# Fitting a nanobody to a halobacterial cupin

The nanobody covers a patch of strands and neighbouring loops on a cupin domain-containing protein from Halobacteria, where a phenylalanine and a valine lie among charged and polar side chains. All structures and binding outcomes here are computer predictions, not measurements.

Target: MTLGAPERPMEPPERLAVGDWDDPVNVEQAYDGIERRVLCTDGEVMMVHYTVEESAVFPEHEHDETRQTVYVVKGAVELFGDYQRRLEAGDSFLVGPGVRHGVRGAVEHTELVDTFSPPIEEYAEK

Starting nanobody: QVQLVESGGGLVQVGGSLRLSCVVSGSTFSTALVGWYRQAPGKRREMVADITSRDYPIYAGSVKGRFTISRDNAKKTSYLQMNNVKPEDTGVYYCRLVSKNTYWGQGTQVTVSS

Folding the sequences together gives this model.
């Protein structure tokens, strides 16, 4: 058996997108103390990672059409707006169109994973 | 153009009370998150209280039960009622407004004396 060259890297098939942490769709400071990293998107759904510093704030807002899910990977946030609650690692929420919401960092370091359907296209643009 | 002006600071005895006010101009107030932060010499600035557009307060553990934050959207004003003050409450108190941007006031000194 001759050891050949490594196989070519596989390309994802259509309708599959892989989020590579080191090659995100986009990375930006969304707000003071909040970094947004767009992991993957396909025009129907967008997945995003956030870091949130203590007391940093996503301002209260709403979406016209988008449904958003949020999962707390690490740390804690205060959810506010039309509803108020502290959420810790393992907690989640889903917000539909027209519901006003924001979050503030409740501890030194928080990480969130969000999905948006349909995507918020501005997040993917540099 | 955005201004946050704190007032009401001063000297207060341990166990006493003091009310701080923050008047906001040049920005939308009613949908913003508004709060109070403080800094003592040699310490980092820390959150005291935030209040949401729906009048939901969030307090630091060290002040819960003693301080009350409130807001008056018509006057674009936030209040911090400080009761049963302790020496640890001494510091410069800053108003913070968060909308699309974060804005800070110049601060007002609170000194708790025994």

Each mutant is built on the template, the best design so far. Numbering runs sequentially along each chain, and residues belong to the nanobody unless marked as the target's.

## 1. Thr28→Ile + Tyr56→Trp + Ile58→Phe

Q: In CDR2, Tyr56 touches target Gln84, and Ile58 meets target Glu78 and Arg104. CDR1's Thr28 has no steady partner. Is this mutant predicted to bind more strongly?

A: Yes, and it becomes the template. Trp56 spreads across target Glu78, Gln84, Arg85 and Arg86, Phe58 keeps isoleucine's partners, and Ile28 stays uninvolved. The larger rings probably cover these long polar side chains better.

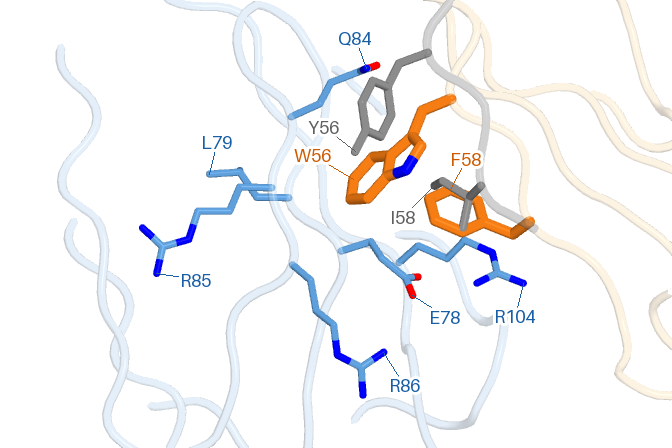
Tyr56→Trp + Ile58→Phe near target Glu78, Gln84 and Arg104, with old side chains gray, new ones orange and target residues blue. Dashes in these pictures mark polar contacts in a single prediction; the discussion ignores those that don't recur across predictions.

## 2. Asp50→Glu + Ser53→Gly + Arg54→Tyr

Q: In CDR2, Asp50 and Arg54 form salt bridges with target Arg104 and Asp82 respectively, while Ser53 hydrogen-bonds to target Glu60. Is this combination affinity-enhancing, affinity-reducing or neutral?

A: Sharply affinity-reducing, in prediction. No reliable binding position emerges. The longer glutamate may misalign the bridge to target Arg104.

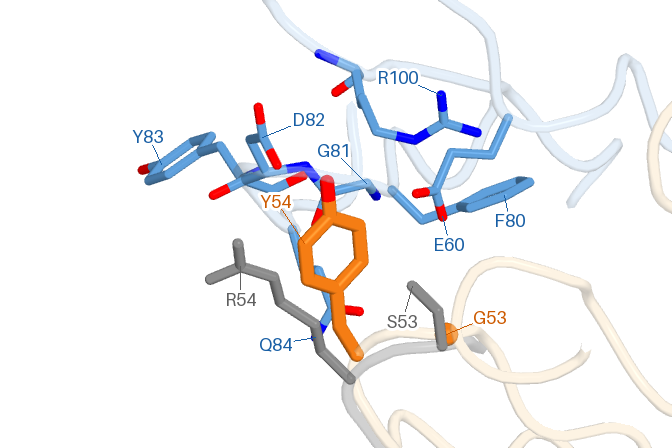
Ser53→Gly + Arg54→Tyr, overlaid on the template's pose, near target Glu60 and Asp82.

## 3. Ser53→Asn + Phe58→Tyr + Ser99→Gly

Q: Ser53 bonds to target Glu60, Phe58 rests against target Glu78 and Arg104, and CDR3's Ser99 grazes target Pro59. Are these mutations harmful or helpful?

A: They are predicted to be very harmful, leaving the complex uncertain. Tyrosine's added hydroxyl may lack room.

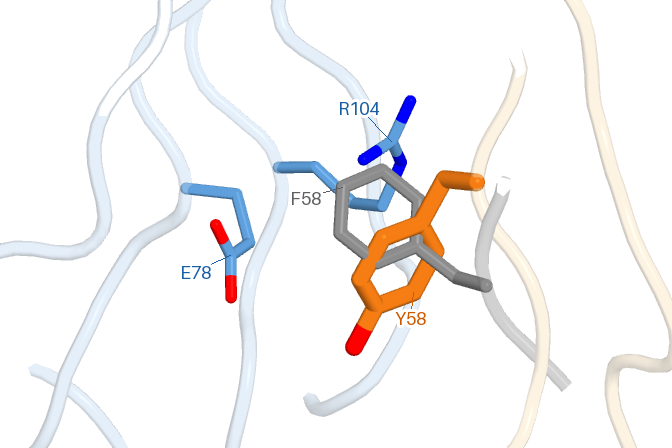
Phe58→Tyr beside target Glu78 and Arg104.

## 4. Arg54→Met + Phe58→Leu + Val98→Glu

Q: Arg54 pairs with target Asp82, Phe58 meets target Glu78 and Arg104, and CDR3's Val98 touches target Val57 and Pro59. Would binding remain the same?

A: No, it is expected to fall steeply. The new contacts are uncertain, but burying glutamate against nonpolar residues is probably costly.

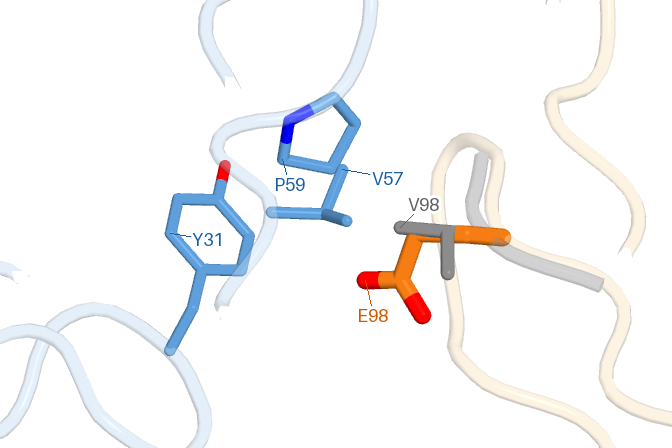
Val98→Glu near target Val57 and Pro59.

## 5. Asp50→Gln + Arg54→Asn + Trp56→Tyr

Q: Asp50 and Arg54 bridge to target Arg104 and Asp82, while Trp56 covers the patch around target Gln84. How does binding fare?

A: Predicted binding is badly impaired, with no dependable placement. Losing the charge pairs while shrinking the ring plausibly weakens CDR2's hold.

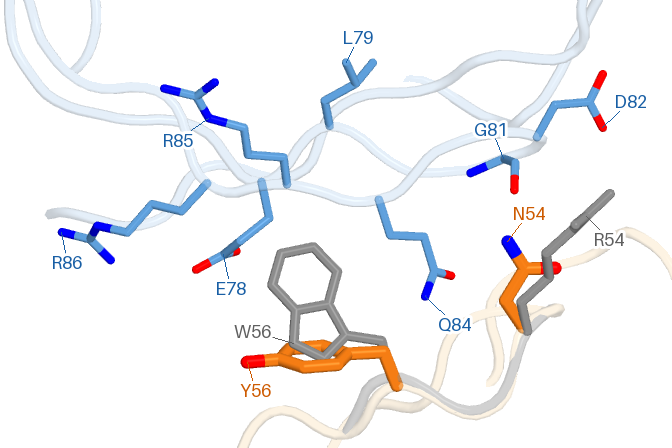
Arg54→Asn + Trp56→Tyr, overlaid on the template's pose, near target Asp82 and Gln84.

## 6. Thr31→Asn + Arg96→Gly + Lys100→Arg

Q: CDR1's Thr31 touches target Arg100. In CDR3, Arg96 hydrogen-bonds to target Ser55's backbone, and Lys100 brushes target Tyr31 and Pro59. Are these mutations a help, a hindrance or neither?

A: A major predicted hindrance, with no convincing complex. Glycine cannot supply arginine's hydrogen bond and may loosen the loop.

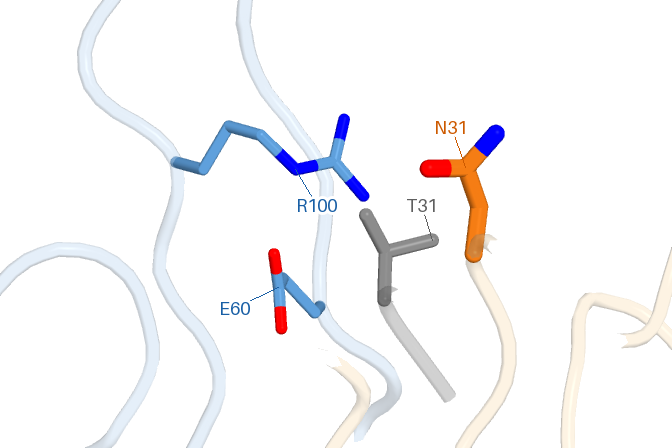
Thr31→Asn near target Glu60 and Arg100.

## 7. Leu33→Met + Thr52→Leu

Q: CDR1's Leu33 lies against target Val57 and Phe80. CDR2's Thr52 touches that same phenylalanine and hydrogen-bonds to target Gln84. Is stronger binding predicted?

A: No, computed binding is far weaker and the placement unclear. Leucine lacks threonine's hydroxyl and may crowd target Phe80.

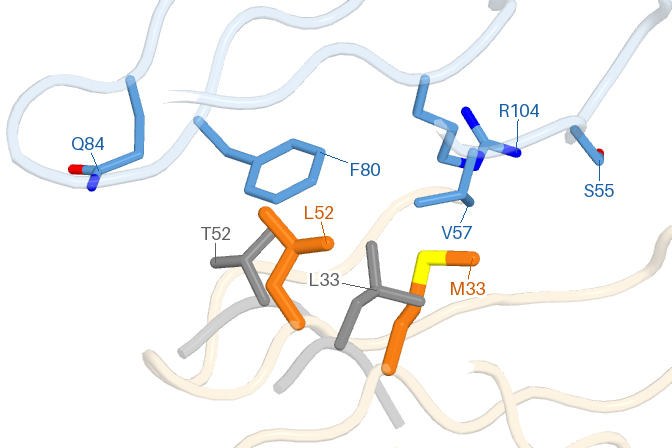
Leu33→Met + Thr52→Leu near target Val57, Phe80 and Gln84.

## 8. Asp50→Asn + Ser53→Asp + Phe58→Val

Q: Asp50 and Phe58 both engage target Arg104, and Ser53 bonds to target Glu60. Does affinity rise, fall or hold?

A: Predicted affinity falls sharply, and the contacts are unresolved. Neutralising Asp50 and removing the ring probably leave target Arg104 poorly held.

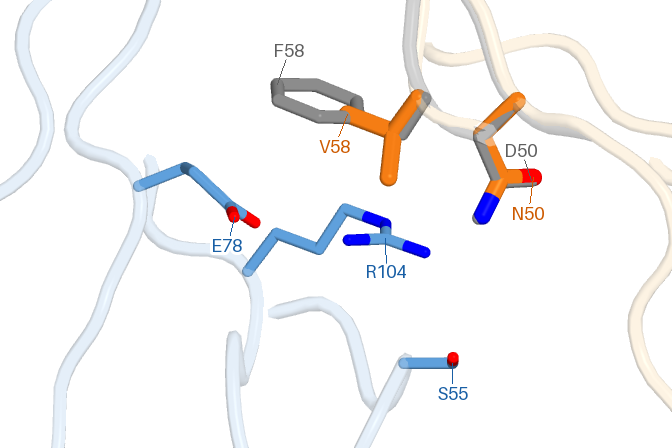
Asp50→Asn + Phe58→Val, overlaid on the template's pose, near target Glu78 and Arg104.

## 9. Leu33→Met + Arg54→Ser + Lys100→Glu

Q: Leu33 touches target Val57 and Phe80, Arg54 bonds to target Asp82 and Gly81, and Lys100 skims target Tyr31 and Pro59. Is this set harmful or helpful?

A: Helpful, by prediction, and it becomes the template. Met33 keeps leucine's partners and also reaches target Arg104, while Ser54 and Glu100 only graze the surface. CDR3's Thr102 gains a hydrogen bond to target Asp32. Methionine's reach may contribute, and the Arg54 salt bridge seems dispensable. Leu52 now looks the likelier problem in mutant 7.

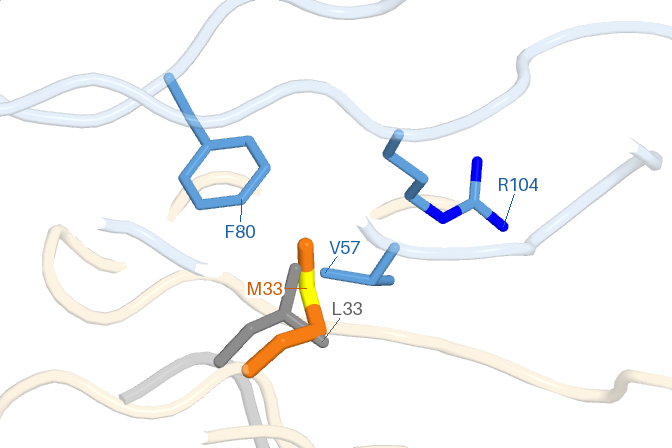
Leu33→Met among target Val57, Phe80 and Arg104.

## 10. Ser53→Gly + Ser54→Asp

Q: Ser53 hydrogen-bonds to target Glu60, and Ser54 lightly touches target Gly81 and Gln84. With only these differences, would binding stay the same?

A: No, it is predicted to increase, making this the template. Thr31 now rests against target Glu60, yet Gly53 loses the hydrogen bond and Asp54 brings a like charge near that glutamate. The contacts do not readily explain the gain.

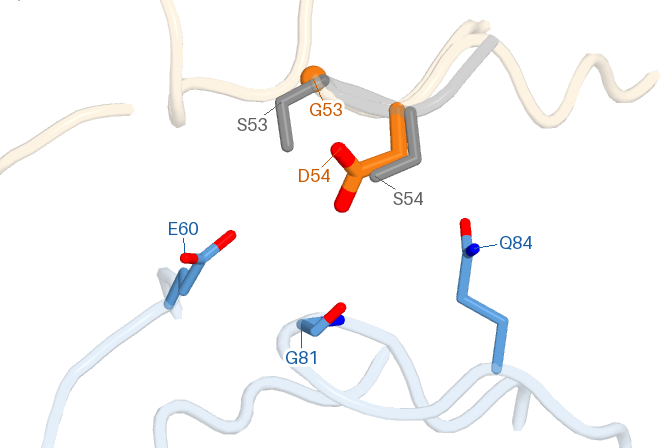
Ser53→Gly + Ser54→Asp near target Glu60, Gly81 and Gln84.

## 11. Thr52→Trp + Trp56→His + Arg96→Ser

Q: Thr52 touches target Phe80, Trp56 covers target Glu78, Gln84 and Arg85, and Arg96 bonds to target Ser55. What happens to binding?

A: Modelled binding is severely impaired, without a settled arrangement. Tryptophan may overfill position 52, while the two smaller replacements probably surrender contacts.

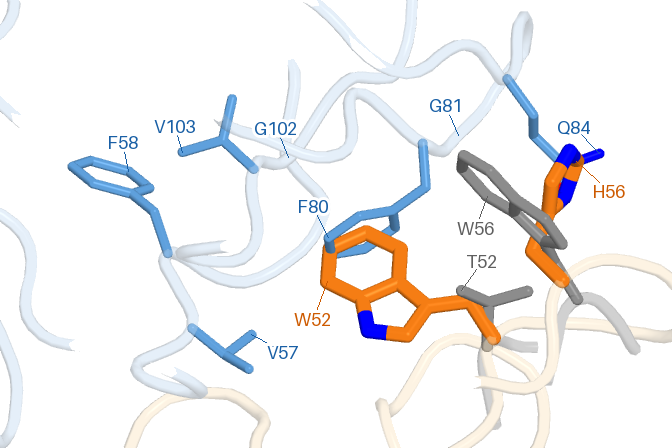
Thr52→Trp + Trp56→His, overlaid on the template's pose, near target Phe80 and Gln84.

## 12. Asp54→Gly + Phe58→His

Q: Asp54 sits near the like-charged target Glu60, and Phe58 lies against target Glu78 and Arg104. What is the verdict: help, hindrance or neither?

A: A predicted hindrance. Gly54 removes the like charge and His58 keeps both partners, but Thr102 loses its bond to target Asp32. Despite new contacts elsewhere, the smaller, more polar ring may pack less effectively.

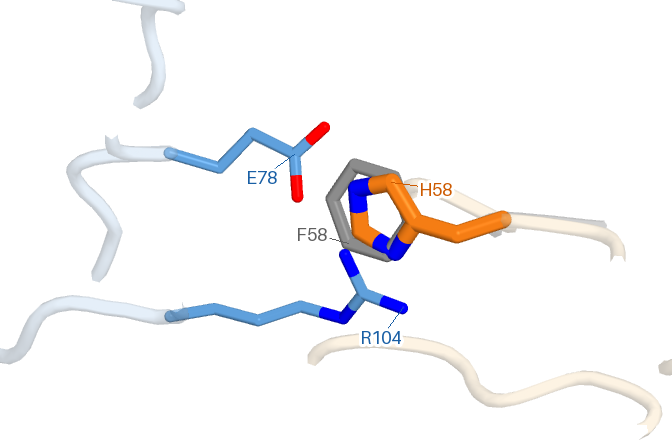
Phe58→His beside target Glu78 and Arg104.

## 13. Thr31→Glu + Asp50→Glu + Arg96→Thr

Q: Thr31 touches target Glu60, Asp50 pairs with target Arg104, and Arg96 bonds to target Ser55. Is this mutant expected to bind more tightly?

A: No, it is expected to bind far more weakly, with no trustworthy orientation. Glu31 may repel target Glu60, Glu50 may overreach, and Thr96 is probably too short to replace arginine.

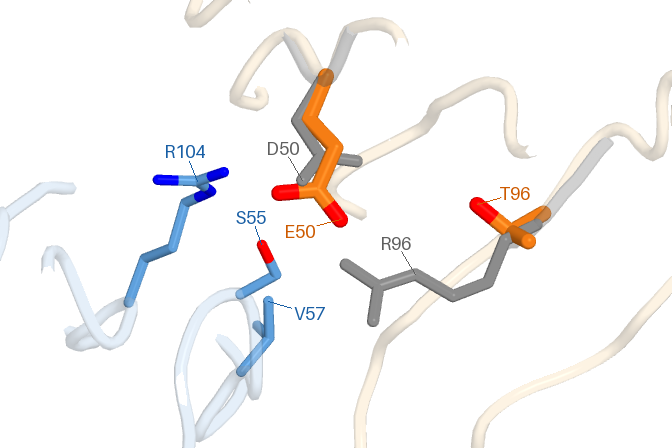
Asp50→Glu + Arg96→Thr, overlaid on the template's pose, near target Ser55 and Arg104.

## 14. Phe58→Tyr + Thr102→Ile

Q: Phe58 meets target Glu78 and Arg104, and Thr102 hydrogen-bonds to target Asp32. Is this pair affinity-enhancing, affinity-reducing or neutral?

A: Strongly affinity-reducing, as computed, and the geometry is uncertain. Isoleucine cannot make threonine's hydrogen bond, and tyrosine may again fit poorly.

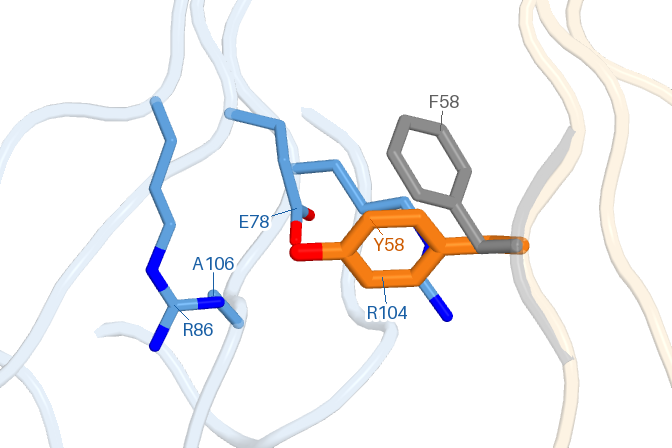
Phe58→Tyr, overlaid on the template's pose, near target Glu78 and Arg104.

## 15. Met33→Trp + Thr52→Arg + Ser99→Phe

Q: Met33 touches target Val57, Phe80 and Arg104, Thr52 shares that phenylalanine, and Ser99 brushes target Pro59. Do these mutations harm or help?

A: They do great predicted harm, and no credible complex forms. The bulky replacements may overcrowd the interface, particularly around target Phe80.

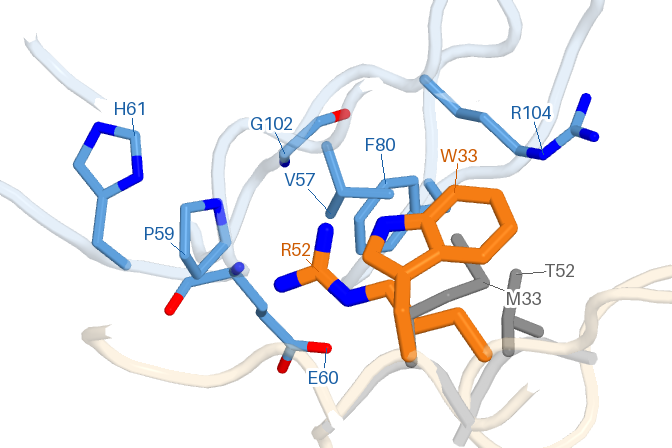
Met33→Trp + Thr52→Arg, overlaid on the template's pose, near target Val57, Phe80 and Arg104.

## 16. Phe58→Tyr + Arg96→Phe + Val98→Phe

Q: Phe58 contacts target Glu78 and Arg104, Arg96 bonds to target Ser55, and Val98 rests on target Val57. Would binding be unchanged?

A: No, predicted binding drops greatly, with no clear docking position. Phe96 cannot keep the hydrogen bond, and Phe98 and Tyr58 may be too large.

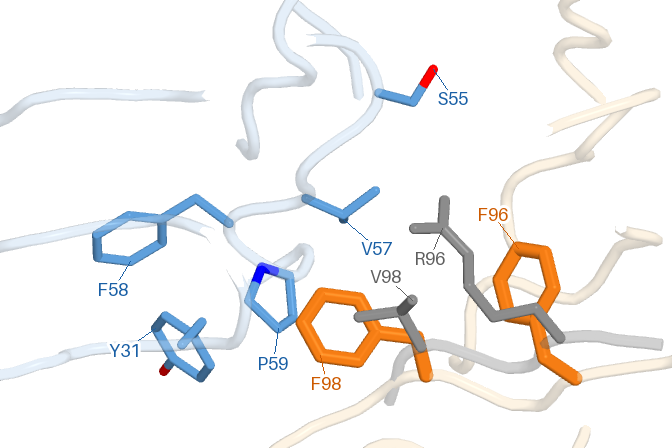
Arg96→Phe + Val98→Phe near target Ser55 and Val57.

## What this target wants

Mutant 10 is the best design, predicted to bind far better than the starting nanobody. It carries Thr28→Ile + Leu33→Met + Ser53→Gly + Arg54→Asp + Tyr56→Trp + Ile58→Phe + Lys100→Glu.

Final nanobody: QVQLVESGGGLVQVGGSLRLSCVVSGSIFSTAMVGWYRQAPGKRREMVADITGDDWPFYAGSVKGRFTISRDNAKKTSYLQMNNVKPEDTGVYYCRLVSENTYWGQGTQVTVSS

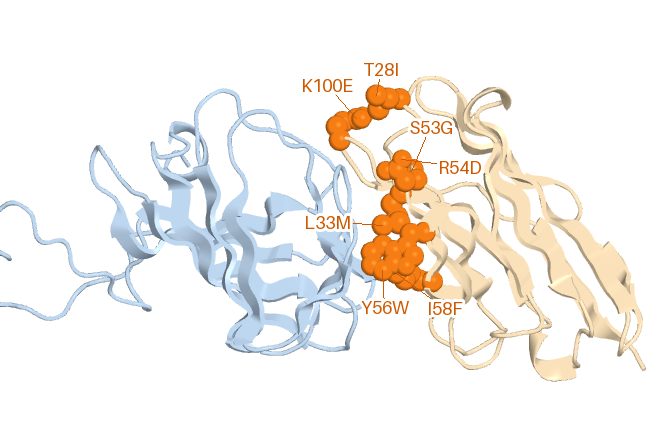
The final complex, with the target pale blue, the nanobody pale orange and side chains differing from the start as orange spheres.

The predictions favor surrounding target Arg104 with a short acid at position 50, phenylalanine at 58 and flexible methionine at 33, while tryptophan at 56 covers target Glu78, Gln84 and Arg85. They favor compact Thr52 and Val98 against target Phe80 and Val57, plus hydrogen bonds from Arg96 and Thr102 to target Ser55 and Asp32. Positions 53 and 54 can give up their original polar bonds.

They disfavor combinations that lengthen or neutralise Asp50, enlarge Thr52 or Val98, or replace Phe58 or Arg96. Because every mutant combines mutations, each single-position preference remains an inference.